# Design review: a minibinder for a ThiS family protein

Target, a ThiS family protein from Bacillota (possibly one domain of it): MQITIKLSESLLSIYKTSGVEFEETFMIDTEGAVTIKEILNQAGISPMLTPMIIVNNKACSSLNEVIDEASTITLIGPLAGG

Starting binder, 72 residues: SNAEKEARLRRLRNRLRILKRLLRKANRQLRKVEAKGDSEEDREEIAMLRIAKAAIKRFIRMTEREIRRVEQ

Predicted complex (target, then binder):
């Protein structure tokens, strides 16, 4: 199934400072149901840097939340505004 | 204006506090996983944490430079 990942600007900036450039929006494919933790691992994003995660339009309460359908996951970094 | 300058400094200092807290958390988690880092998943987590830690440290330096620049 297809998972769309969206990164907040502060998260993009943090990774960019160490030479890791993510696209603001990109997709990954999974072979069935996966947890949020597994999605972050596959994307190469540390959970430490994304304290707020939105699955579709709802805040995620746990890294163990299971995603079993095509979804959009928005990763919000630790820093507000500019 | 001076009010805008002070507001920006307050935001930058708050950002620095948050980043330093994240660095401490990253260091703690890295020590935990390295102590037991036997599995492929553990090695992947270590690699991600090292990248995140390096990014946090560099962003701290950038934030400190910006604070000095605004204070001028």
């Amino acid at each position: 199934m297809q998972i769309t990942i969206k990164l907040s600007e502060s998260l993009l900036s943090i990774y960019k400072t160490s030479g890791v450039e993510f696209e603001e929006t990109f997709m990954i494919d999974t072979e069935g149901a996966v947890t949020i933790k597994e999605i972050l691992n596959q994307a190469g994003i540390s959970p430490m840097l994304t304290p707020m995660i939105i699955v579709n339009n709802k805040a995620c309460s746990s890294l163990n939340e299971v995603i079993d359908e095509a979804s959009t996951i928005t990763l919000i970094g630790p820093l507000a505004g500019g | 204006s001076n009010a805008e300058k002070e507001a920006r400094l307050r935001r930058l200092r708050n950002r620095l506090r948050i980043l330093k807290r994240l660095l401490r958390k990253a260091n703690r988690q890295l020590r935990k996983v390295e102590a037991k880092g036997d599995s492929e998943e553990d090695r992947e987590e270590i690699a991600m944490l090292r990248i995140a830690k390096a990014a946090i440290k560099r962003f701290i330096r950038m934030t400190e430079r910006e604070i000095r620049r605004v204070e001028q």

The target site comprises a mostly helical stretch from Ser13 to Val20, helix and loop residues from Lys37 to Leu49, and a loop carrying Pro78, Leu79 and Ala80. Every structure and binding change here is computed rather than measured. The starting binder, which is the first working design, has no reliable modelled position on the target.

## 1. p.Arg58Gln

Binder Arg58, in helix 2, has no assignable contacts. With p.Arg58Gln, the binder is predicted to bind about as tightly as before. Its placement remains uncertain, and the substitution is dropped.

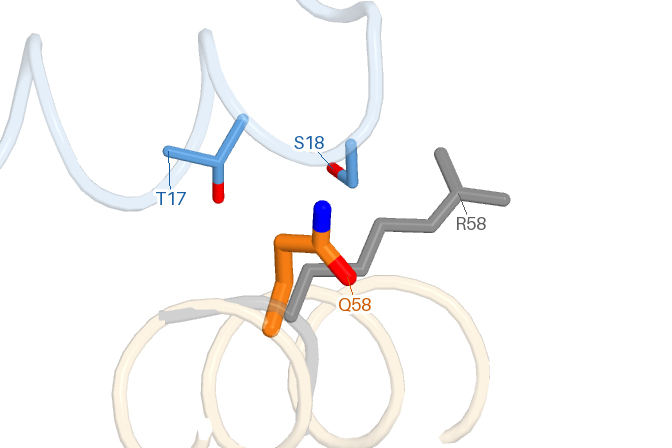
Binder p.Arg58Gln, with the old side chain gray, the new one orange, and target Thr17 and Ser18 blue. Dashes in these pictures mark polar contacts in a single prediction; the text goes by what most predictions agree on, which may be fewer bonds.

## 2. p.Glu41Arg

Binder Glu41, in helix 2, likewise has no established partner. The binder with p.Glu41Arg is expected to bind less avidly than the working design. There is still no dependable complex to explain why, and glutamate stays.

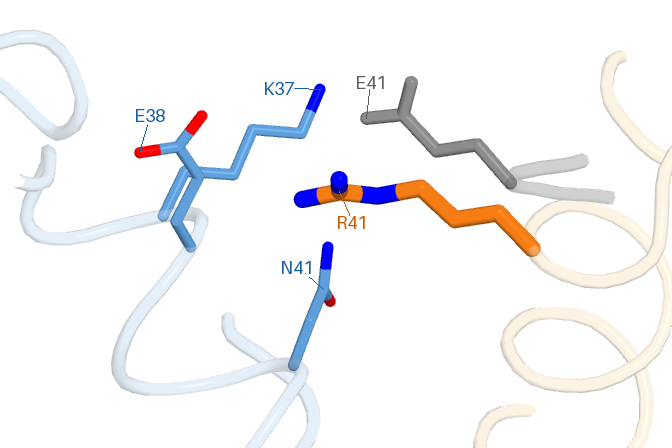
Binder p.Glu41Arg with target Lys37, Glu38 and Asn41.

## 3. p.Arg58Ser

Serine replaces binder Arg58, whose contacts are undefined. Against the working design, this mutant is predicted to bind far tighter, and it is carried forward. The binder now docks, with its Ser58 resting against target Thr17 and Ser18 and hydrogen bonding to that threonine's backbone and side chain. A short hydroxyl side chain probably fits where arginine and glutamine are too long.

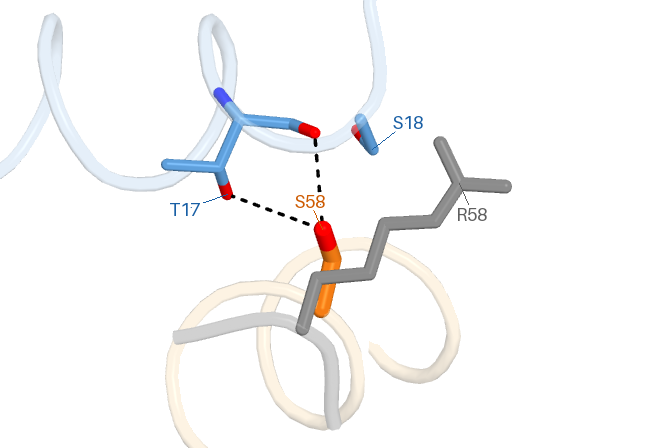
Binder p.Arg58Ser with target Thr17 and Ser18.

## 4. p.Gln29Val

Binder Gln29, in helix 1, lies against target Met48. With p.Gln29Val, predicted affinity decreases, so glutamine stays. Valine still meets that methionine, but binder Leu49 loses contact with it. The short, branched side chain may unsettle their shared packing.

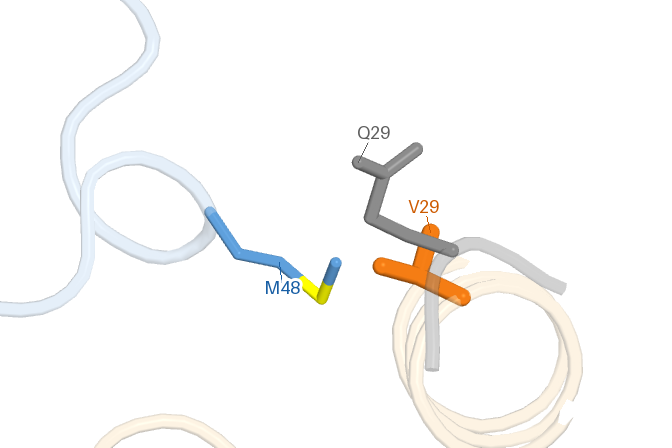
Binder p.Gln29Val with target Met48.

## 5. p.Leu49Lys

Binder Leu49 meets target Met48 from helix 2. The p.Leu49Lys form is modelled to grip far less tightly and is set aside. It has no reliable placement, plausibly because a charged group suits the hydrophobic methionine poorly.

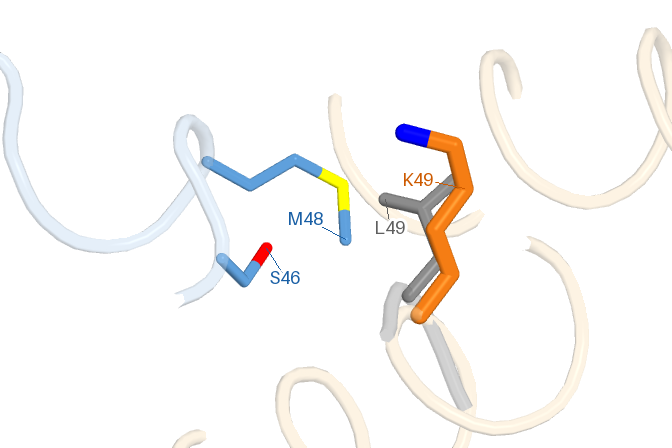
Binder p.Leu49Lys with target Ser46 and Met48.

## 6. p.Ala26Lys

Binder Ala26, in helix 1, grazes target Met48. With p.Ala26Lys, the binder is predicted to bind far less tightly, so alanine stays. Docking becomes uncertain, suggesting little room here for a long, charged side chain.

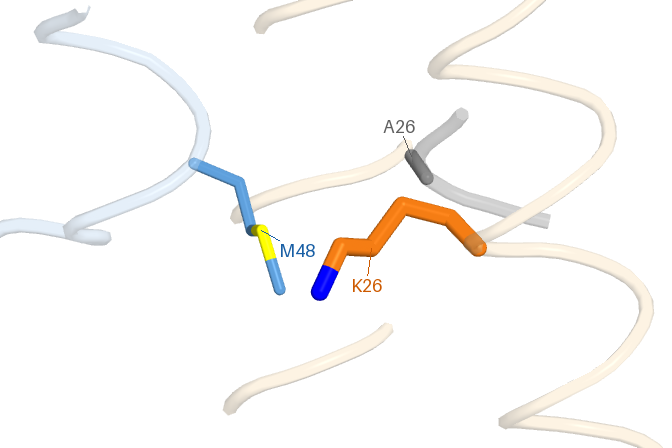
Binder p.Ala26Lys with target Met48.

## 7. p.Glu45Lys

Binder Glu45, in helix 2, just reaches target Lys37. The binder with p.Glu45Lys is expected to bind far less avidly than the working design and is dropped. No clear binding position remains. Repulsion between the two lysines is a likely cause.

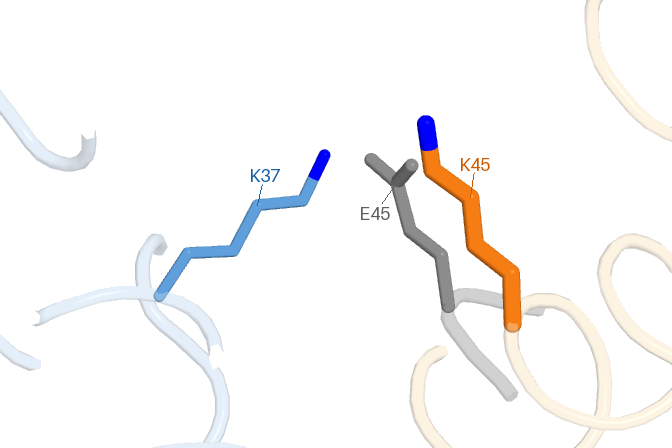
Binder p.Glu45Lys with target Lys37.

## 8. p.Gln29Phe

An aromatic residue replaces binder Gln29 against target Met48. Compared with the working design, the mutant is predicted to bind much more weakly, and glutamine stays. Phenylalanine keeps the methionine contact, so the contacts do not explain the loss.

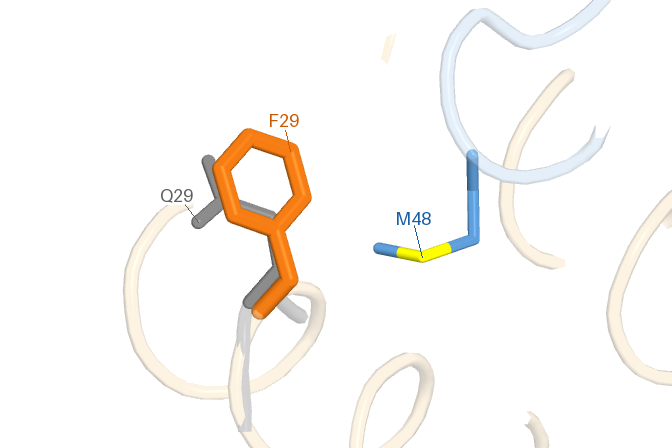
Binder p.Gln29Phe with target Met48.

## 9. p.Ala26Ser

Binder Ala26, at the edge of target Met48, gains a hydroxyl. With p.Ala26Ser, computed affinity roughly stays put, and the working design is unchanged. Serine makes the same glancing contact. Together with the lysine mutant, this suggests that small size matters here.

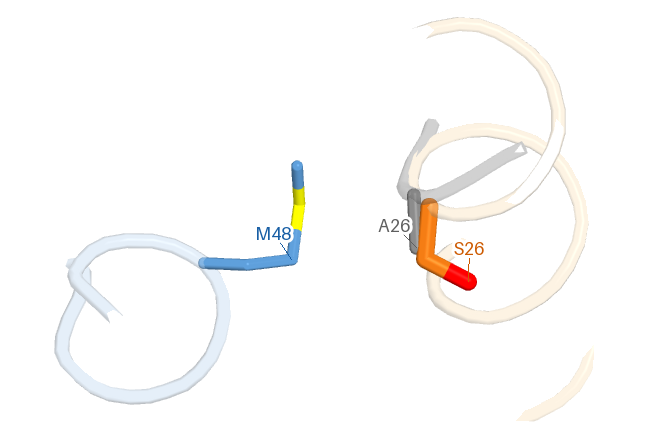
Binder p.Ala26Ser with target Met48.

## 10. p.Phe59Gln

Binder Phe59, in helix 2, nestles among target Ser13, Ile14, Thr17 and Leu79. The p.Phe59Gln form is predicted to grip far less tightly and is discarded. It cannot be placed reliably. A polar amide probably cannot replace a ring that bridges the target's helix and loop.

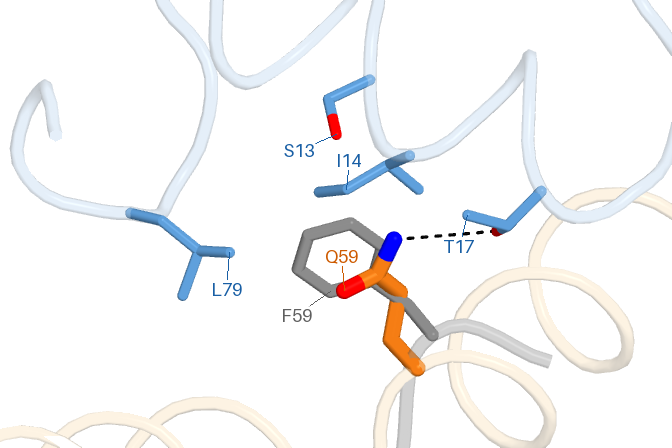
Binder p.Phe59Gln with target Ser13, Ile14, Thr17 and Leu79.

## 11. p.Phe59Leu

Leucine replaces binder Phe59 among the same target residues. With p.Phe59Leu, the modelled binder binds far less tightly, so phenylalanine stays. Docking is again uncertain. Hydrophobicity alone seems insufficient without the ring's size and flat shape.

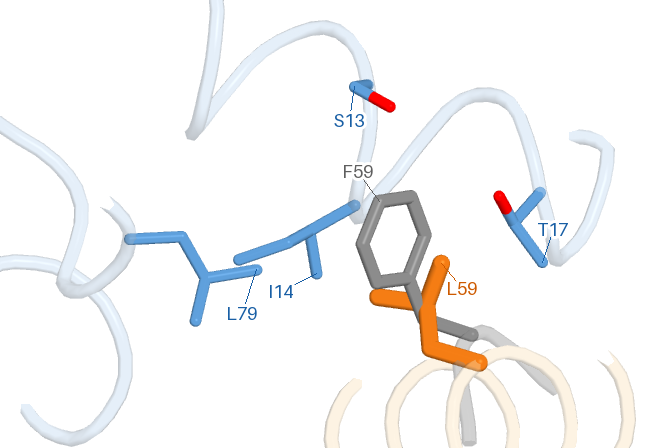
Binder p.Phe59Leu with target Ser13, Ile14, Thr17 and Leu79.

## 12. p.Arg15Asn

Binder Arg15, in helix 1, leans on target Leu79. The binder with p.Arg15Asn is expected to bind more avidly and becomes the working design. Asparagine touches the same leucine, so no new contact explains the gain. A compact, neutral residue may sit more easily beside this loop.

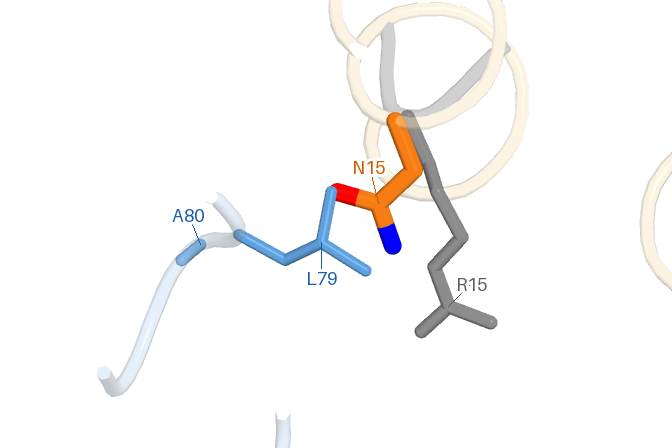
Binder p.Arg15Asn with target Leu79 and Ala80.

## 13. p.Asn15Trp

Tryptophan replaces binder Asn15 against target Leu79. Relative to the working design, this mutant is predicted to bind far more weakly, and asparagine stays. The binder loses its defined position, consistent with a bulky ring crowding the target loop.

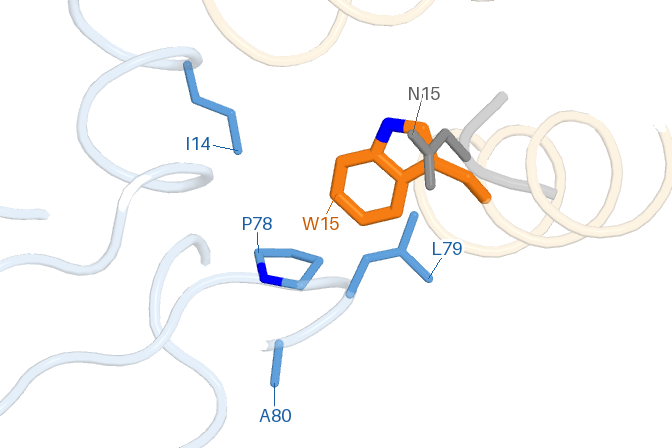
Binder p.Asn15Trp with target Ile14, Pro78, Leu79 and Ala80.

## 14. p.Phe59His

Binder Phe59 still contacts target Ser13, Ile14, Thr17 and Leu79, and its backbone now hydrogen bonds to that threonine. With p.Phe59His, predicted affinity falls sharply, so phenylalanine stays.

Histidine loses target Leu79 and the backbone bond, while binder Ser58 loses its bond to the target Thr17 side chain. Gains elsewhere do not compensate: binder Arg11 meets target Gly82, binder Asn15 bonds to the target Ala80 backbone, and binder Ala26 settles against target Met48. The smaller, more polar ring probably bridges the site poorly.

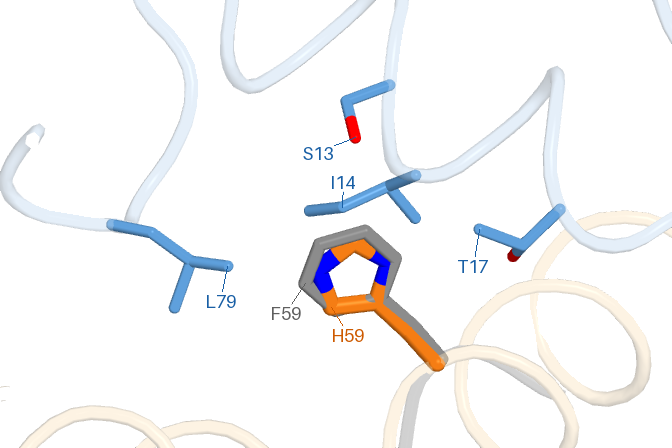
Binder p.Phe59His with target Ser13, Ile14, Thr17 and Leu79.

## 15. p.Ile18Tyr

Binder Ile18, in helix 1, rests on target Pro78 and Leu79. The p.Ile18Tyr form is modelled to grip far less tightly and is dropped. Tyrosine keeps both contacts and binder Met48 reaches target Ser46, but binder Ser58 loses its hydrogen bonds to target Thr17. The added bulk may shift the whole binder.

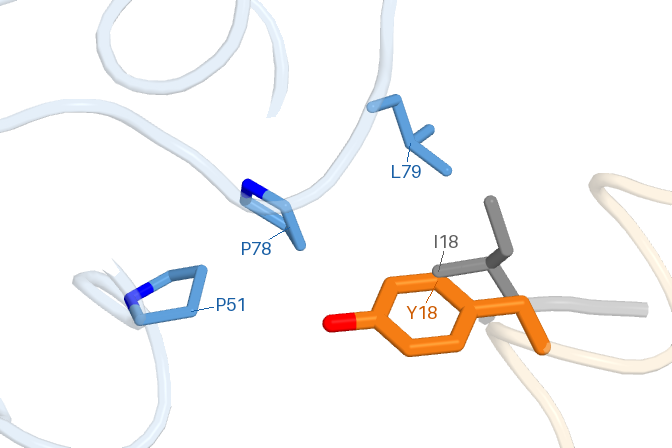
Binder p.Ile18Tyr with target Pro51, Pro78 and Leu79.

## 16. p.Met48Asn

The binder's own Met48, in helix 2, lies across target Asn41, Gly44 and Ile45. With p.Met48Asn, the binder is predicted to bind more tightly, and the substitution is carried forward.

Asparagine hydrogen bonds to the target Asn41 backbone and still touches target Gly44. Binder Glu45 gains a salt bridge with target Lys37, although binder Glu41 approaches the like-charged target Glu38. The shorter polar side chain probably lets this end of the helix sit closer.

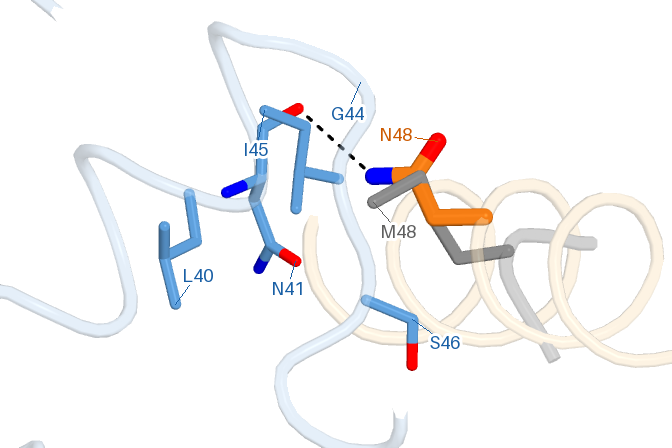
Binder p.Met48Asn with target Leu40, Asn41, Gly44, Ile45 and Ser46.

## 17. p.Asn14Arg

Binder Asn14, in helix 1, has no consistent target contact. The binder with p.Asn14Arg is expected to bind about as avidly as the working design, which is retained. Arginine brushes target Ala80, and binder Glu44 meets target Asn41. These contacts seem too peripheral to matter.

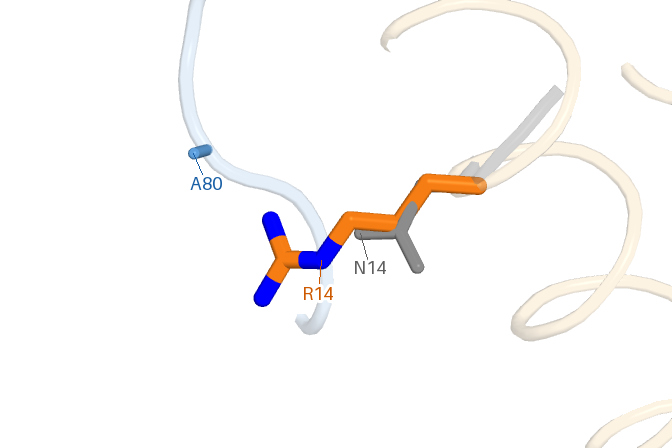
Binder p.Asn14Arg with target Ala80.

## 18. p.Ser58Pro

Binder Ser58 touches target Thr17 and Ser18 and hydrogen bonds to the former. Against the working design, the p.Ser58Pro mutant is predicted to bind far more weakly, so serine stays.

Proline keeps only the packing against target Thr17. Binder Ala55 gains a backbone hydrogen bond to that threonine but leaves target Tyr15, and binder Glu44 meets target Asn41. The missing hydroxyl and possible helix distortion are plausible causes.

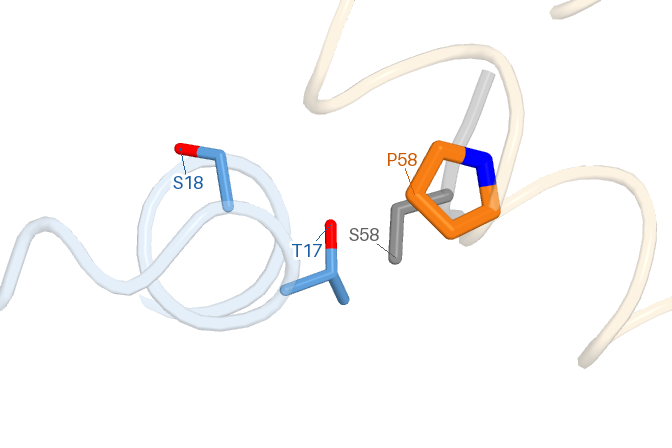
Binder p.Ser58Pro with target Thr17 and Ser18.

## 19. p.Leu49Lys

Binder Leu49 still contacts target Met48, now in a design that includes Asn15 and Asn48. The p.Leu49Lys form is predicted to grip less tightly and is dropped, though the penalty is smaller than in mutant 5. This time lysine lies against target Met48, which gains contact with binder Ala26 and Ala52 but loses binder Lys25 and Gln29. Lysine's hydrocarbon stem may only partly imitate leucine.

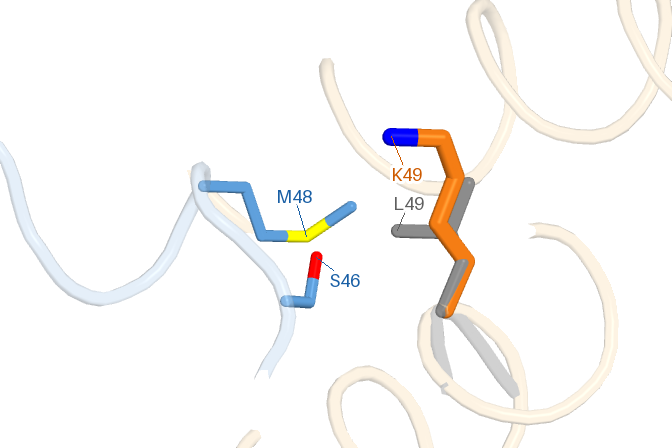
Binder p.Leu49Lys with target Ser46 and Met48.

## The final design and what the target wants

The best design is mutant 16, p.Arg15Asn + p.Met48Asn + p.Ser58 in place of Arg58 (p.Arg58Ser). It is predicted to bind far better than the start, with a confidently modelled interface.

Final binder: SNAEKEARLRRLRNNLRILKRLLRKANRQLRKVEAKGDSEEDREEIANLRIAKAAIKSFIRMTEREIRRVEQ

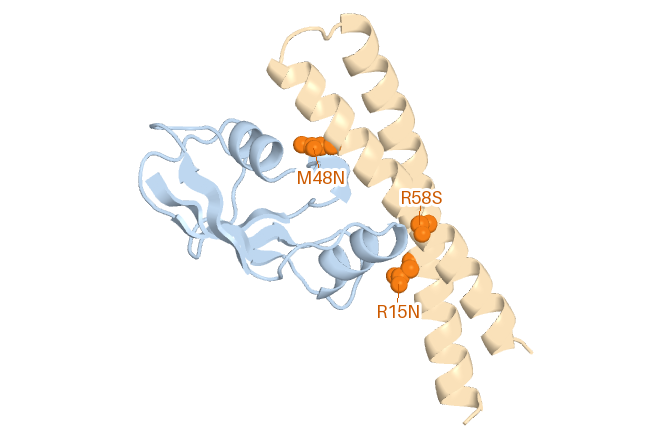
The final complex, with the target pale blue, the binder pale orange and side chains that differ from the start as orange spheres.

The predictions favor an anchor on binder helix 2: a small hydrogen-bonding serine at 58 facing target Thr17, and phenylalanine at 59 spanning target Ile14 and Leu79. Glutamine, leucine and histidine at 59 all carry large predicted penalties, as does proline at 58. Along the same helix, they favor asparagine at 48 for the target Asn41 backbone, glutamate at 45 opposite target Lys37, and hydrophobic leucine at 49 against target Met48. Positive substitutions at binder 41, 45 and 49 are disfavored.

On binder helix 1, the predictions favor asparagine at 15 and isoleucine at 18 beside target Leu79, with a small residue at 26 and glutamine at 29 near target Met48. Binder Leu19, Leu22, Lys25, Ile51, Ala52, Ala55, Ile56 and Met62 supply further packing, but their preferences are untested. The helix 1 choices to avoid, on these predictions, are large aromatics at 15, 18 and 29, valine at 29 and lysine at 26.